# Variants of a minibinder against a PemK/MazF family toxin

The target is a bacterial PemK/MazF family toxin from a type II toxin-antitoxin system.

Target sequence: MALPYFPRRGEVLVCDFDTGFQPPEMVKKRPVVVVSRRDSHSRRLCTVVPFSTTEPTPAMPWHHPLPHVTVPGLQAAAQMWAKCDMVATVSFERLNKPYVKTRQGRSYRELVLEAADMAAIETCLRAYLGL

Starting binder sequence: YRFESQAEHIAYYAALLKILARQRRRHSREIRRLQRRKRRSGSRDERREAQEAIQQHRVARAARRLRAKLARARYLELKRES

Predicted structure:
């Protein structure tokens, strides 16, 4: 089911990369952070940077560590990496707000990155894109 | 929901700073290694490759220095509030 609202920059969502993506593109369901402006989402597309538990080898300027990130509904990881070279523009159809299962059904959680992490990811994007 | 306590919040940035510092030291070691290799090589192709790798490490190190500056600022702010 498509994301039913316009996300903000810095919001963490779960993105389904299974259909239409091919290795070495990002595949599987992954947490992502929205990096596009909210006022650009009118076409129900947004641009995201995925997180991965796989340490990048070699570590490039566009990879940022995220220690102790817990995304509701996904397995907790001691270490994740924002991989800005995997930046993608995706349909809201691929996106879900993080949730946990309860006895009463899904309980959705709003997760937003700290400003310092968003600033770091922005520098990673600039490094990748040559801006 | 990000952090259950101020202590956990501070620990997050402490961990991030440690990771960034290790990466910066690794880049510096690789730069020194590549500079020595470049000095010893008689091959134009090997020297060019070493110089390109040095530059990549310098860019990566600078990027991590900037990110560490941002993280340290937040870490210190949190420490003052605790």
């Amino acid at each position: 089911m498509a994301l039913p609202y316009f996300p903000r920059r810095g919001e963490v969502l779960v993105c389904d990369f299974d259909t239409g993506f091919q290795p070495p593109e990002m595949v599987k369901k992954r947490p992502v952070v929205v990096v596009s402006r909210r006022d650009s989402h009118s076409r129900r597309l947004c641009t995201v940077v995925p997180f991965s538990t796989t340490e990048p080898t070699p570590a490039m300027p566009w990879h940022h560590p995220l220690p102790h990130v817990t995304v509701p509904g996904l397995q907790a990881a001691a270490q994740m990496w924002a991989k800005c070279d995997m930046v993608a523009t995706v349909s809201f159809e691929r996106l879900n707000k993080p949730y946990v299962k309860t006895r009463q059904g899904r309980s959705y959680r709003e997760l937003v990155l700290e400003a310092a992490d968003m600033a770091a990811i922005e520098t990673c994007l600039r490094a990748y894109l040559g801006l | 929901y990000r952090f259950e306590s101020q202590a956990e919040h501070i620990a997050y940035y402490a961990a991030l700073l440690k990771i960034l510092a290790r990466q910066r030291r690794r880049h510096s070691r690789e730069i020194r290694r590549l500079q020595r290799r470049k000095r010893r090589s008689g091959s134009r192709d090997e020297r060019r490759e070493a110089q390109e790798a040095i530059q990549q490490h310098r860019v990566a190190r600078a990027a991590r220095r900037l990110r560490a500056k941002l993280a340290r600022a937040r870490y210190l702010e949190l420490k003052r509030e605790s």

All structures and binding outcomes here come from computation, and none has been measured.

## The two helices and the N-terminal loop

Round 1 tests R67->K in helix 2 of the binder. The arginine hydrogen-bonds to the backbone of target P61 and H63 and rests against H64, A120 and C124. As far as binding goes, the mutation is predicted to be detrimental, so the starting design remains the baseline. The variant cannot be placed reliably on the target. Lysine keeps the charge, which suggests that arginine's reach and flat, hydrogen-bonding end matter more.

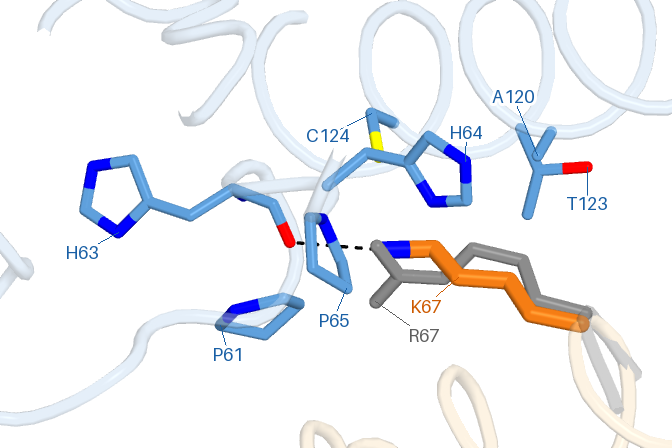
R67->K near target P61, H63, H64 and C124, with the old side chain in gray, the new one in orange and target residues in blue. In every panel, a dashed line is a polar contact in that particular model; the text follows the consensus of the predictions, so the two can differ.

Round 2 makes L20->F in helix 1, where the leucine lies against target P65. With this mutation, the baseline is expected to be roughly matched as a binder, and leucine stays. Phenylalanine meets the same proline. Binder Q23 and H27 gain contact with target A59, while binder F3, Y13 and R67 lose contact with target E114, A116 and A120, respectively. These shifts may cancel out.

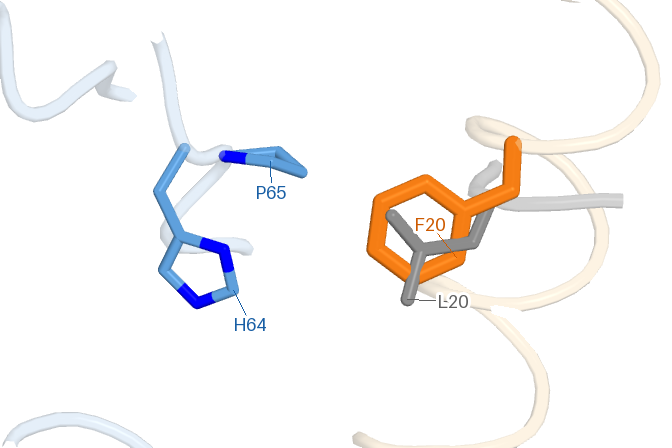
L20->F beside target H64 and P65.

Round 3 pairs R2->I in the N-terminal loop with R74->H in helix 2. R2 only grazes target L111, whereas R74 forms a salt bridge with target E114. Relative to the baseline, the pair seems to disfavor complex formation in the model, and it is dropped. No dependable binding geometry emerges. The shorter, mostly neutral histidine may be a poor partner for the glutamate, but neither mutation is tested alone.

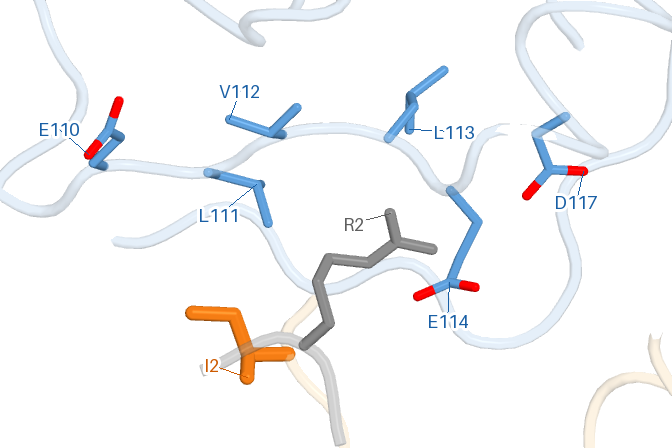
R2->I, overlaid on the earlier design's pose, near target L111, V112 and E114.

Round 4 tries R64->K in helix 2. The arginine touches target A59 and hydrogen-bonds to the backbone of target M60. The variant shows a loss in computed affinity, and R64 is retained. The new contacts are uncertain, but the shorter lysine may struggle to reach that backbone.

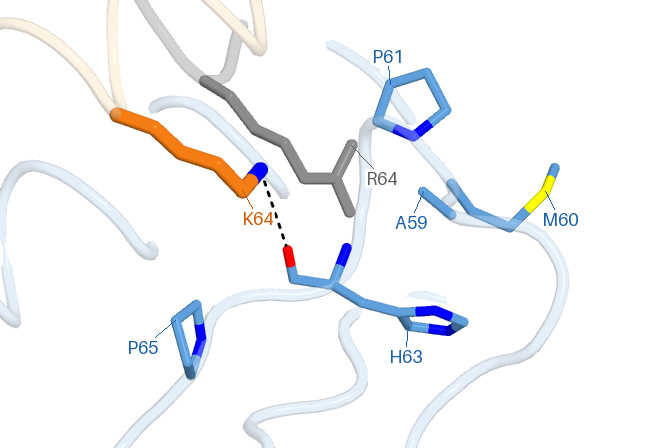
R64->K beside target A59, M60 and P61.

Round 5 introduces A63->Y in helix 2, where the alanine touches target P61. Set against the baseline, the variant is predicted to bind tighter, and it becomes the new baseline. Y63 keeps the P61 contact and extends to target T123 and A127. Binder R67 gains a hydrogen bond to target T123 and binder R74 meets target A116, although binder F3 and Y13 no longer rest on target E114. The ring probably helps by spanning a gap between the target's loop and helix that alanine leaves open.

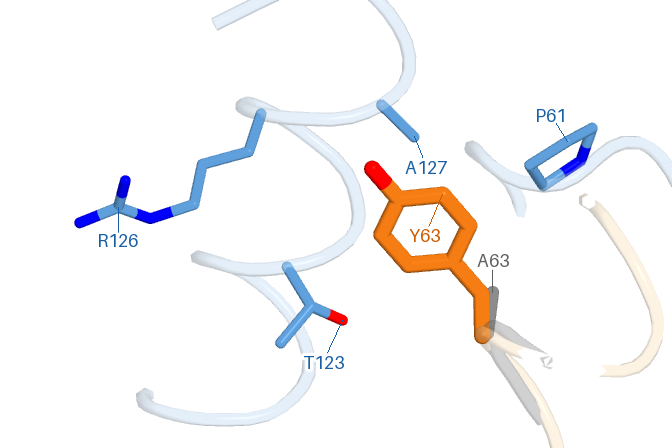
A63->Y among target P61, T123, R126 and A127.

## Helix 1 and the loop before it

Round 6 tests Y12->H in helix 1. The tyrosine lies against target P67 and D117 and hydrogen-bonds to the aspartate. For predicted binding, the mutation is highly detrimental, and it is discarded. The model finds no convincing complex. Histidine can form hydrogen bonds, but it may be too short to place one where the tyrosine hydroxyl does.

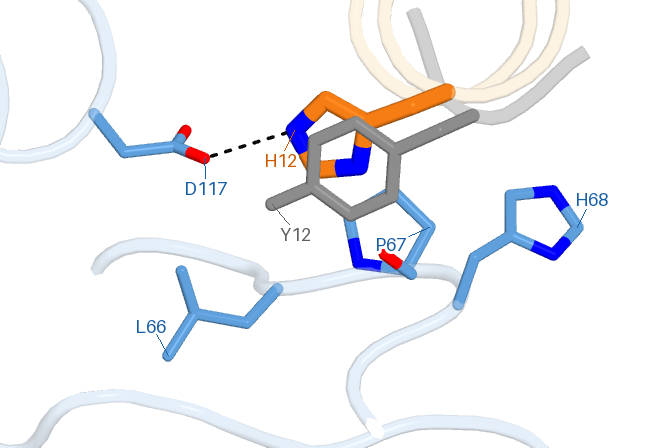
Y12->H near target P67, H68 and D117.

Round 7 combines Y1->V and F3->N in the binder's loop. Y1 has no consistent target partner, and F3 just brushes target E114. If both go ahead, the baseline is expected to be much the better binder, so neither is kept. The variant's placement is unresolved, and the sparse original contacts do not explain so large a loss.

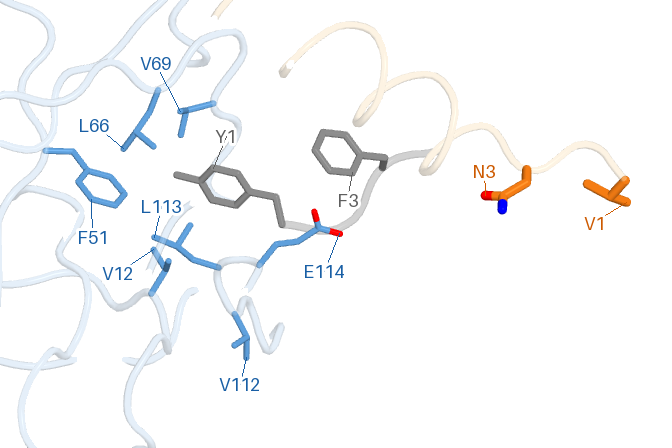
Y1->V and F3->N, overlaid on the earlier design's pose, near target V69, V112, L113 and E114.

Round 8 makes L16->P and Q23->V in helix 1. L16 sits against target H64, P65 and P67, while Q23 skims target A59, P65 and W81. Compared with the baseline, the pair appears to strongly disfavor the modelled complex and is set aside. No new contacts can be trusted. Proline lacks the backbone NH that a helix relies on and may distort helix 1, though the valine could also contribute.

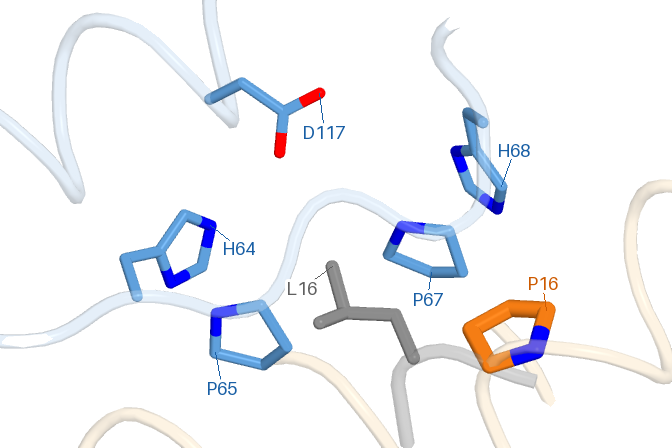
L16->P beside target H64, P65 and P67.

Round 9 tries Y12->I, replacing the ring that meets target P67 and D117. The computed result is a large loss in affinity, and the baseline stands. The binder has no well-defined position. Isoleucine is hydrophobic enough for a proline surface, but its short, branched chain offers the aspartate no hydrogen bond, which may account for the loss.

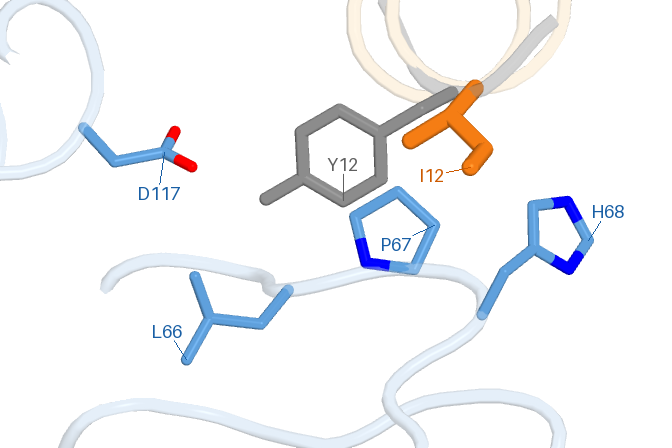
Y12->I, overlaid on the earlier design's pose, near target P67 and D117.

Round 10 joins L20->K with R26->V in helix 1. L20 covers target P65, and R26 makes only glancing contact with target E55. Versus the baseline, the variant is predicted to bind far more weakly, and it is not carried forward. Its interface is uncertain. A charge against proline could be costly, as could removing a positive charge near glutamate, and these effects cannot be separated.

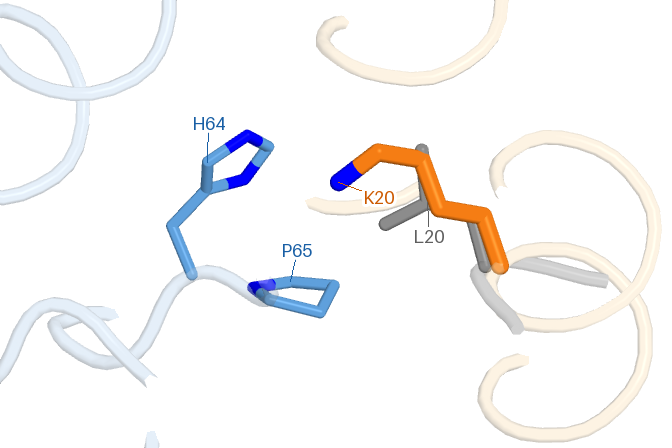
L20->K, overlaid on the earlier design's pose, beside target H64 and P65.

Round 11 tests H9->L in helix 1, where the histidine hydrogen-bonds to target E114. In terms of modelled binding, the mutation is very harmful, so H9 stays. No reliable arrangement is found. Leucine cannot supply that bond and probably leaves the carboxylate facing a nonpolar group.

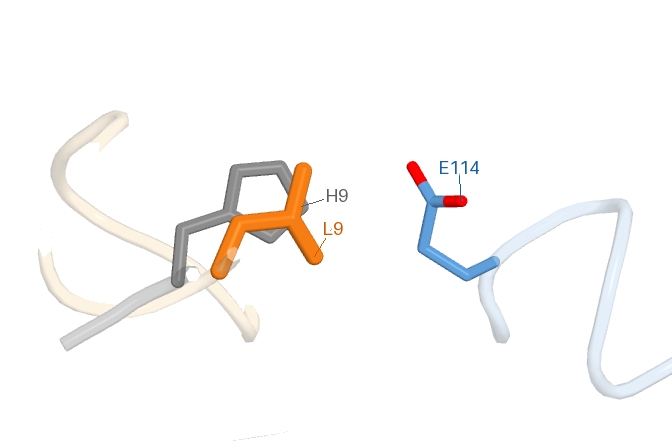
H9->L next to target E114.

Round 12 makes Y12->F at the tyrosine that rests on target P67 and hydrogen-bonds to target D117. Should this go ahead, the baseline is predicted to be the better binder by far, and tyrosine is retained. The variant does not settle into a clear complex. Only the hydroxyl is removed, which points to its bond with D117 as a major part of this position's contribution.

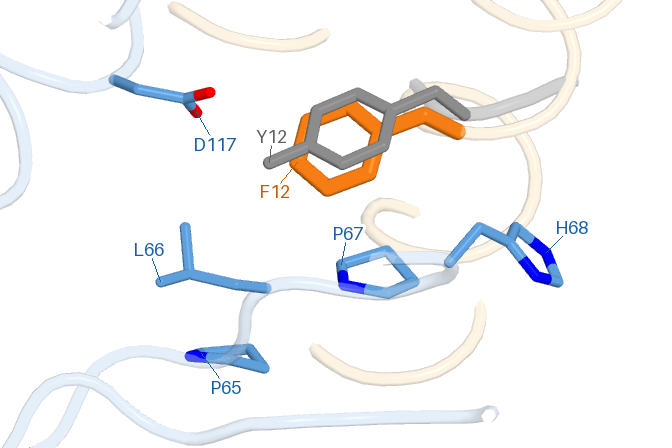
Y12->F, overlaid on the earlier design's pose, near target P67 and D117.

Round 13 returns to L20->F, now in a binder carrying Y63, with the leucine still against target P65. Relative to this baseline, the mutation is predicted to strongly disfavor complex formation, and it is left out. The ring's contacts cannot be assigned. The same mutation is about neutral in round 2, so its effect seems to depend on binder position 63, though the contacts do not show why.

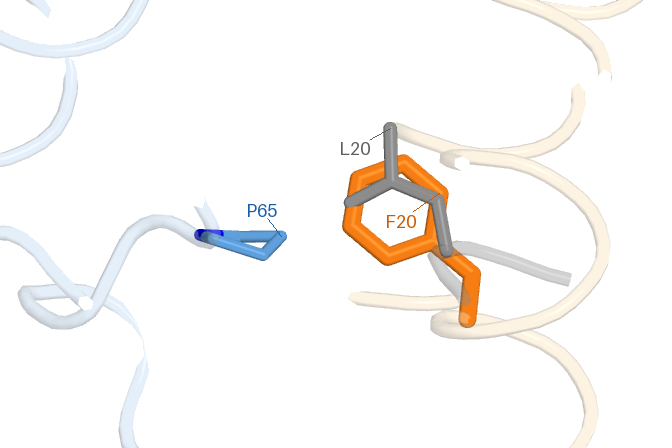
L20->F beside target P65.

Round 14 combines Y12->W and I19->W in helix 1. Y12 engages target P67 and D117, and I19 nestles against target P65, P67 and W81. Assessed against the target, the variant shows a steep loss in predicted affinity and is rejected. Its binding mode is unclear. The bulky indoles may crowd the prolines, and the missing Y12 hydroxyl is also a plausible cause.

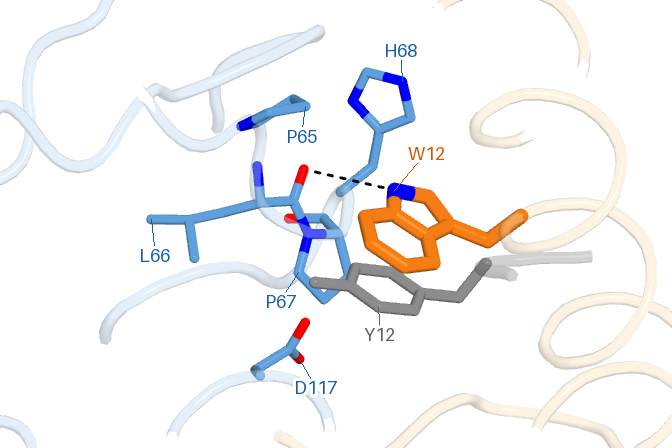
Y12->W near target P65, P67 and D117.

## The central interface and the N-terminus

Round 15 introduces R67->Y in helix 2. The arginine hydrogen-bonds to target T123 and the backbone of target P61 and H63, and lies against H64, A120, T123 and C124. As far as predicted binding goes, the mutation is highly beneficial, and it joins Y63 in the baseline. Y67 preserves that packing and the bond to P61, but not the bonds to H63 and T123. Binder F3 regains target E114, binder Q23 settles against target A59 and W81, and binder L66 leaves target T123. A rigid, neutral ring probably suits this partly nonpolar site, reaching the backbone without burying a charge.

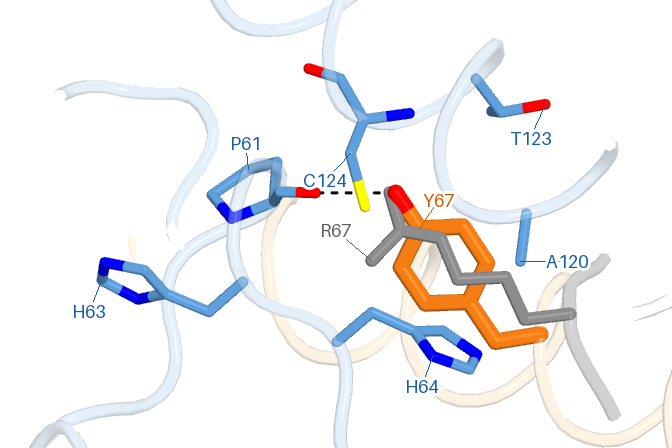
R67->Y among target P61, H64, A120, T123 and C124.

Round 16 tries Y12->A, where the tyrosine still contacts target P67 and hydrogen-bonds to target D117. The baseline is expected to outperform this variant by a wide margin, and it stays unchanged. No credible docked structure results. A methyl group likely gives up both the hydrogen bond and most of the packing.

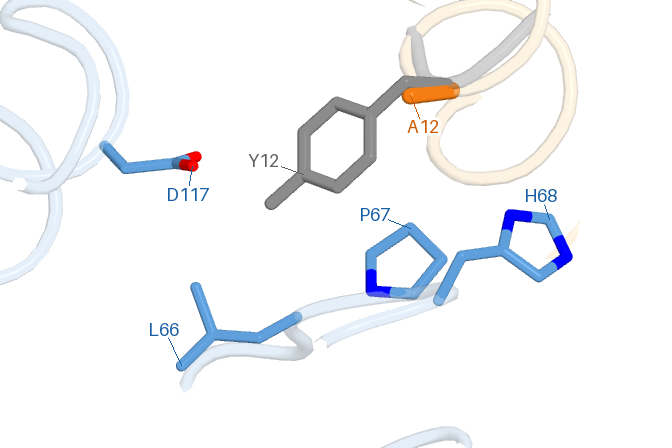
Y12->A, overlaid on the earlier design's pose, near target P67 and D117.

Round 17 pairs Y12->K with Y67->H. Binder Y12 spans target P67 and D117, while binder Y67 bonds to the backbone of target P61 and touches H64, A120, T123 and C124. Next to the baseline, the pair seems to make the computed complex much less favorable, and both tyrosines are kept. The geometry is undetermined. Lysine could pair with aspartate but has no ring to lay on proline, and histidine may fall short of the P61 backbone. Either could be responsible.

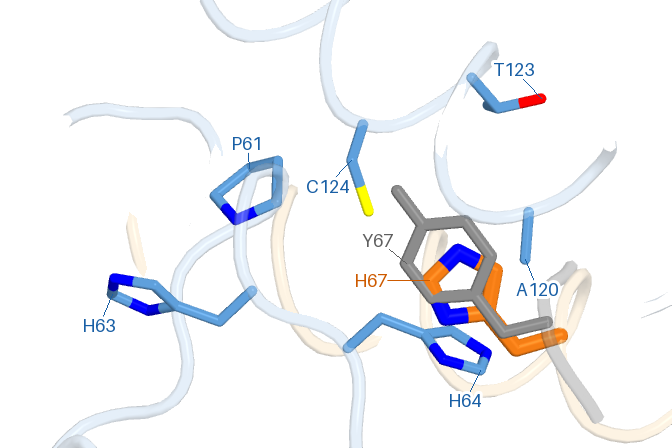
Y67->H, overlaid on the earlier design's pose, among target P61, H64, A120 and C124.

Round 18 makes Y1->M in the loop and L16->T in helix 1. In this baseline, Y1 touches target V69, hydrogen-bonds to the backbone of target H68 and pairs backbone to backbone with target V112. L16 rests on target H64, P65 and P67. The variant shows a gain in predicted affinity, and both mutations are adopted. M1 gives up the H68 bond, keeps V69 and V112, and adds target L113. T16 retains only P67, and binder R74 loses its salt bridge to target E114. Flexible methionine may fit the hydrophobic patch well enough to outweigh those losses, but neither mutation can be credited alone.

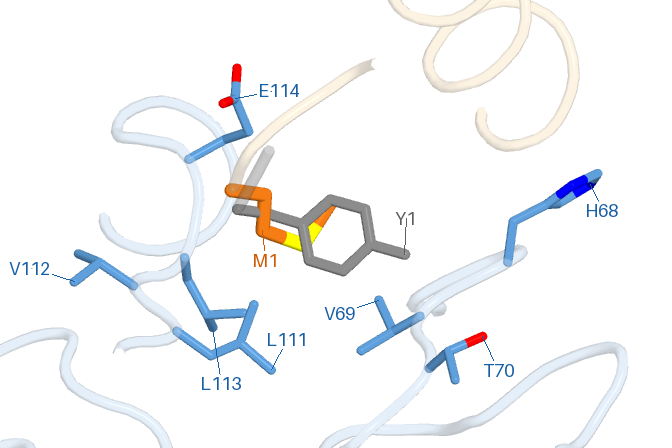
Y1->M near target H68, V69, V112 and L113.

## The whole interface

The best design overall carries Y1->M, L16->T, A63->Y and R67->Y. It is predicted to bind far better than the start, and its interface is modelled with confidence.

Final binder sequence: MRFESQAEHIAYYAATLKILARQRRRHSREIRRLQRRKRRSGSRDERREAQEAIQQHRVARAYRRLYAKLARARYLELKRES

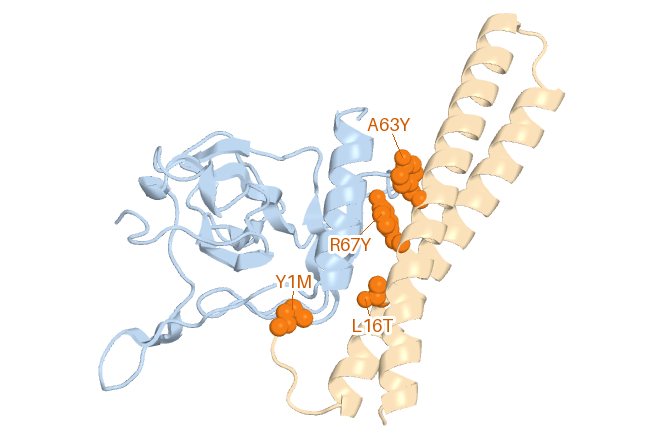
The final complex, with the target in pale blue, the binder in pale orange and the side chains that differ from the start as orange spheres.

On binder helix 2, the predictions favor tyrosines at 63 and 67, bridging the target's P61 loop and the helix from A120 to A127. Position 67 appears to need a long, flat side chain that donates a hydrogen bond to the target backbone. Arginine is preferred at 64, also facing backbone, and lysine is a poorer choice at both 64 and 67.

On helix 1, they favor hydrogen-bond donors facing the target's acids: H9 for target E114 and Y12 for target D117. Every variant that replaces Y12 fares far worse, even with phenylalanine. Binder I19 and L20 supply medium-sized aliphatic cover for the target's P65 to P67 stretch. Threonine is accommodated at binder position 16, at least alongside M1, whose nonpolar chain lies on target V69 and L113.

The predictions argue against leucine at binder position 9 and against phenylalanine at 20 once Y63 is present. With less certainty, because these mutations come in pairs, they also discourage proline within helix 1, tryptophan at 19, lysine at 20, and replacing the loop's Y1 and F3 with valine and asparagine.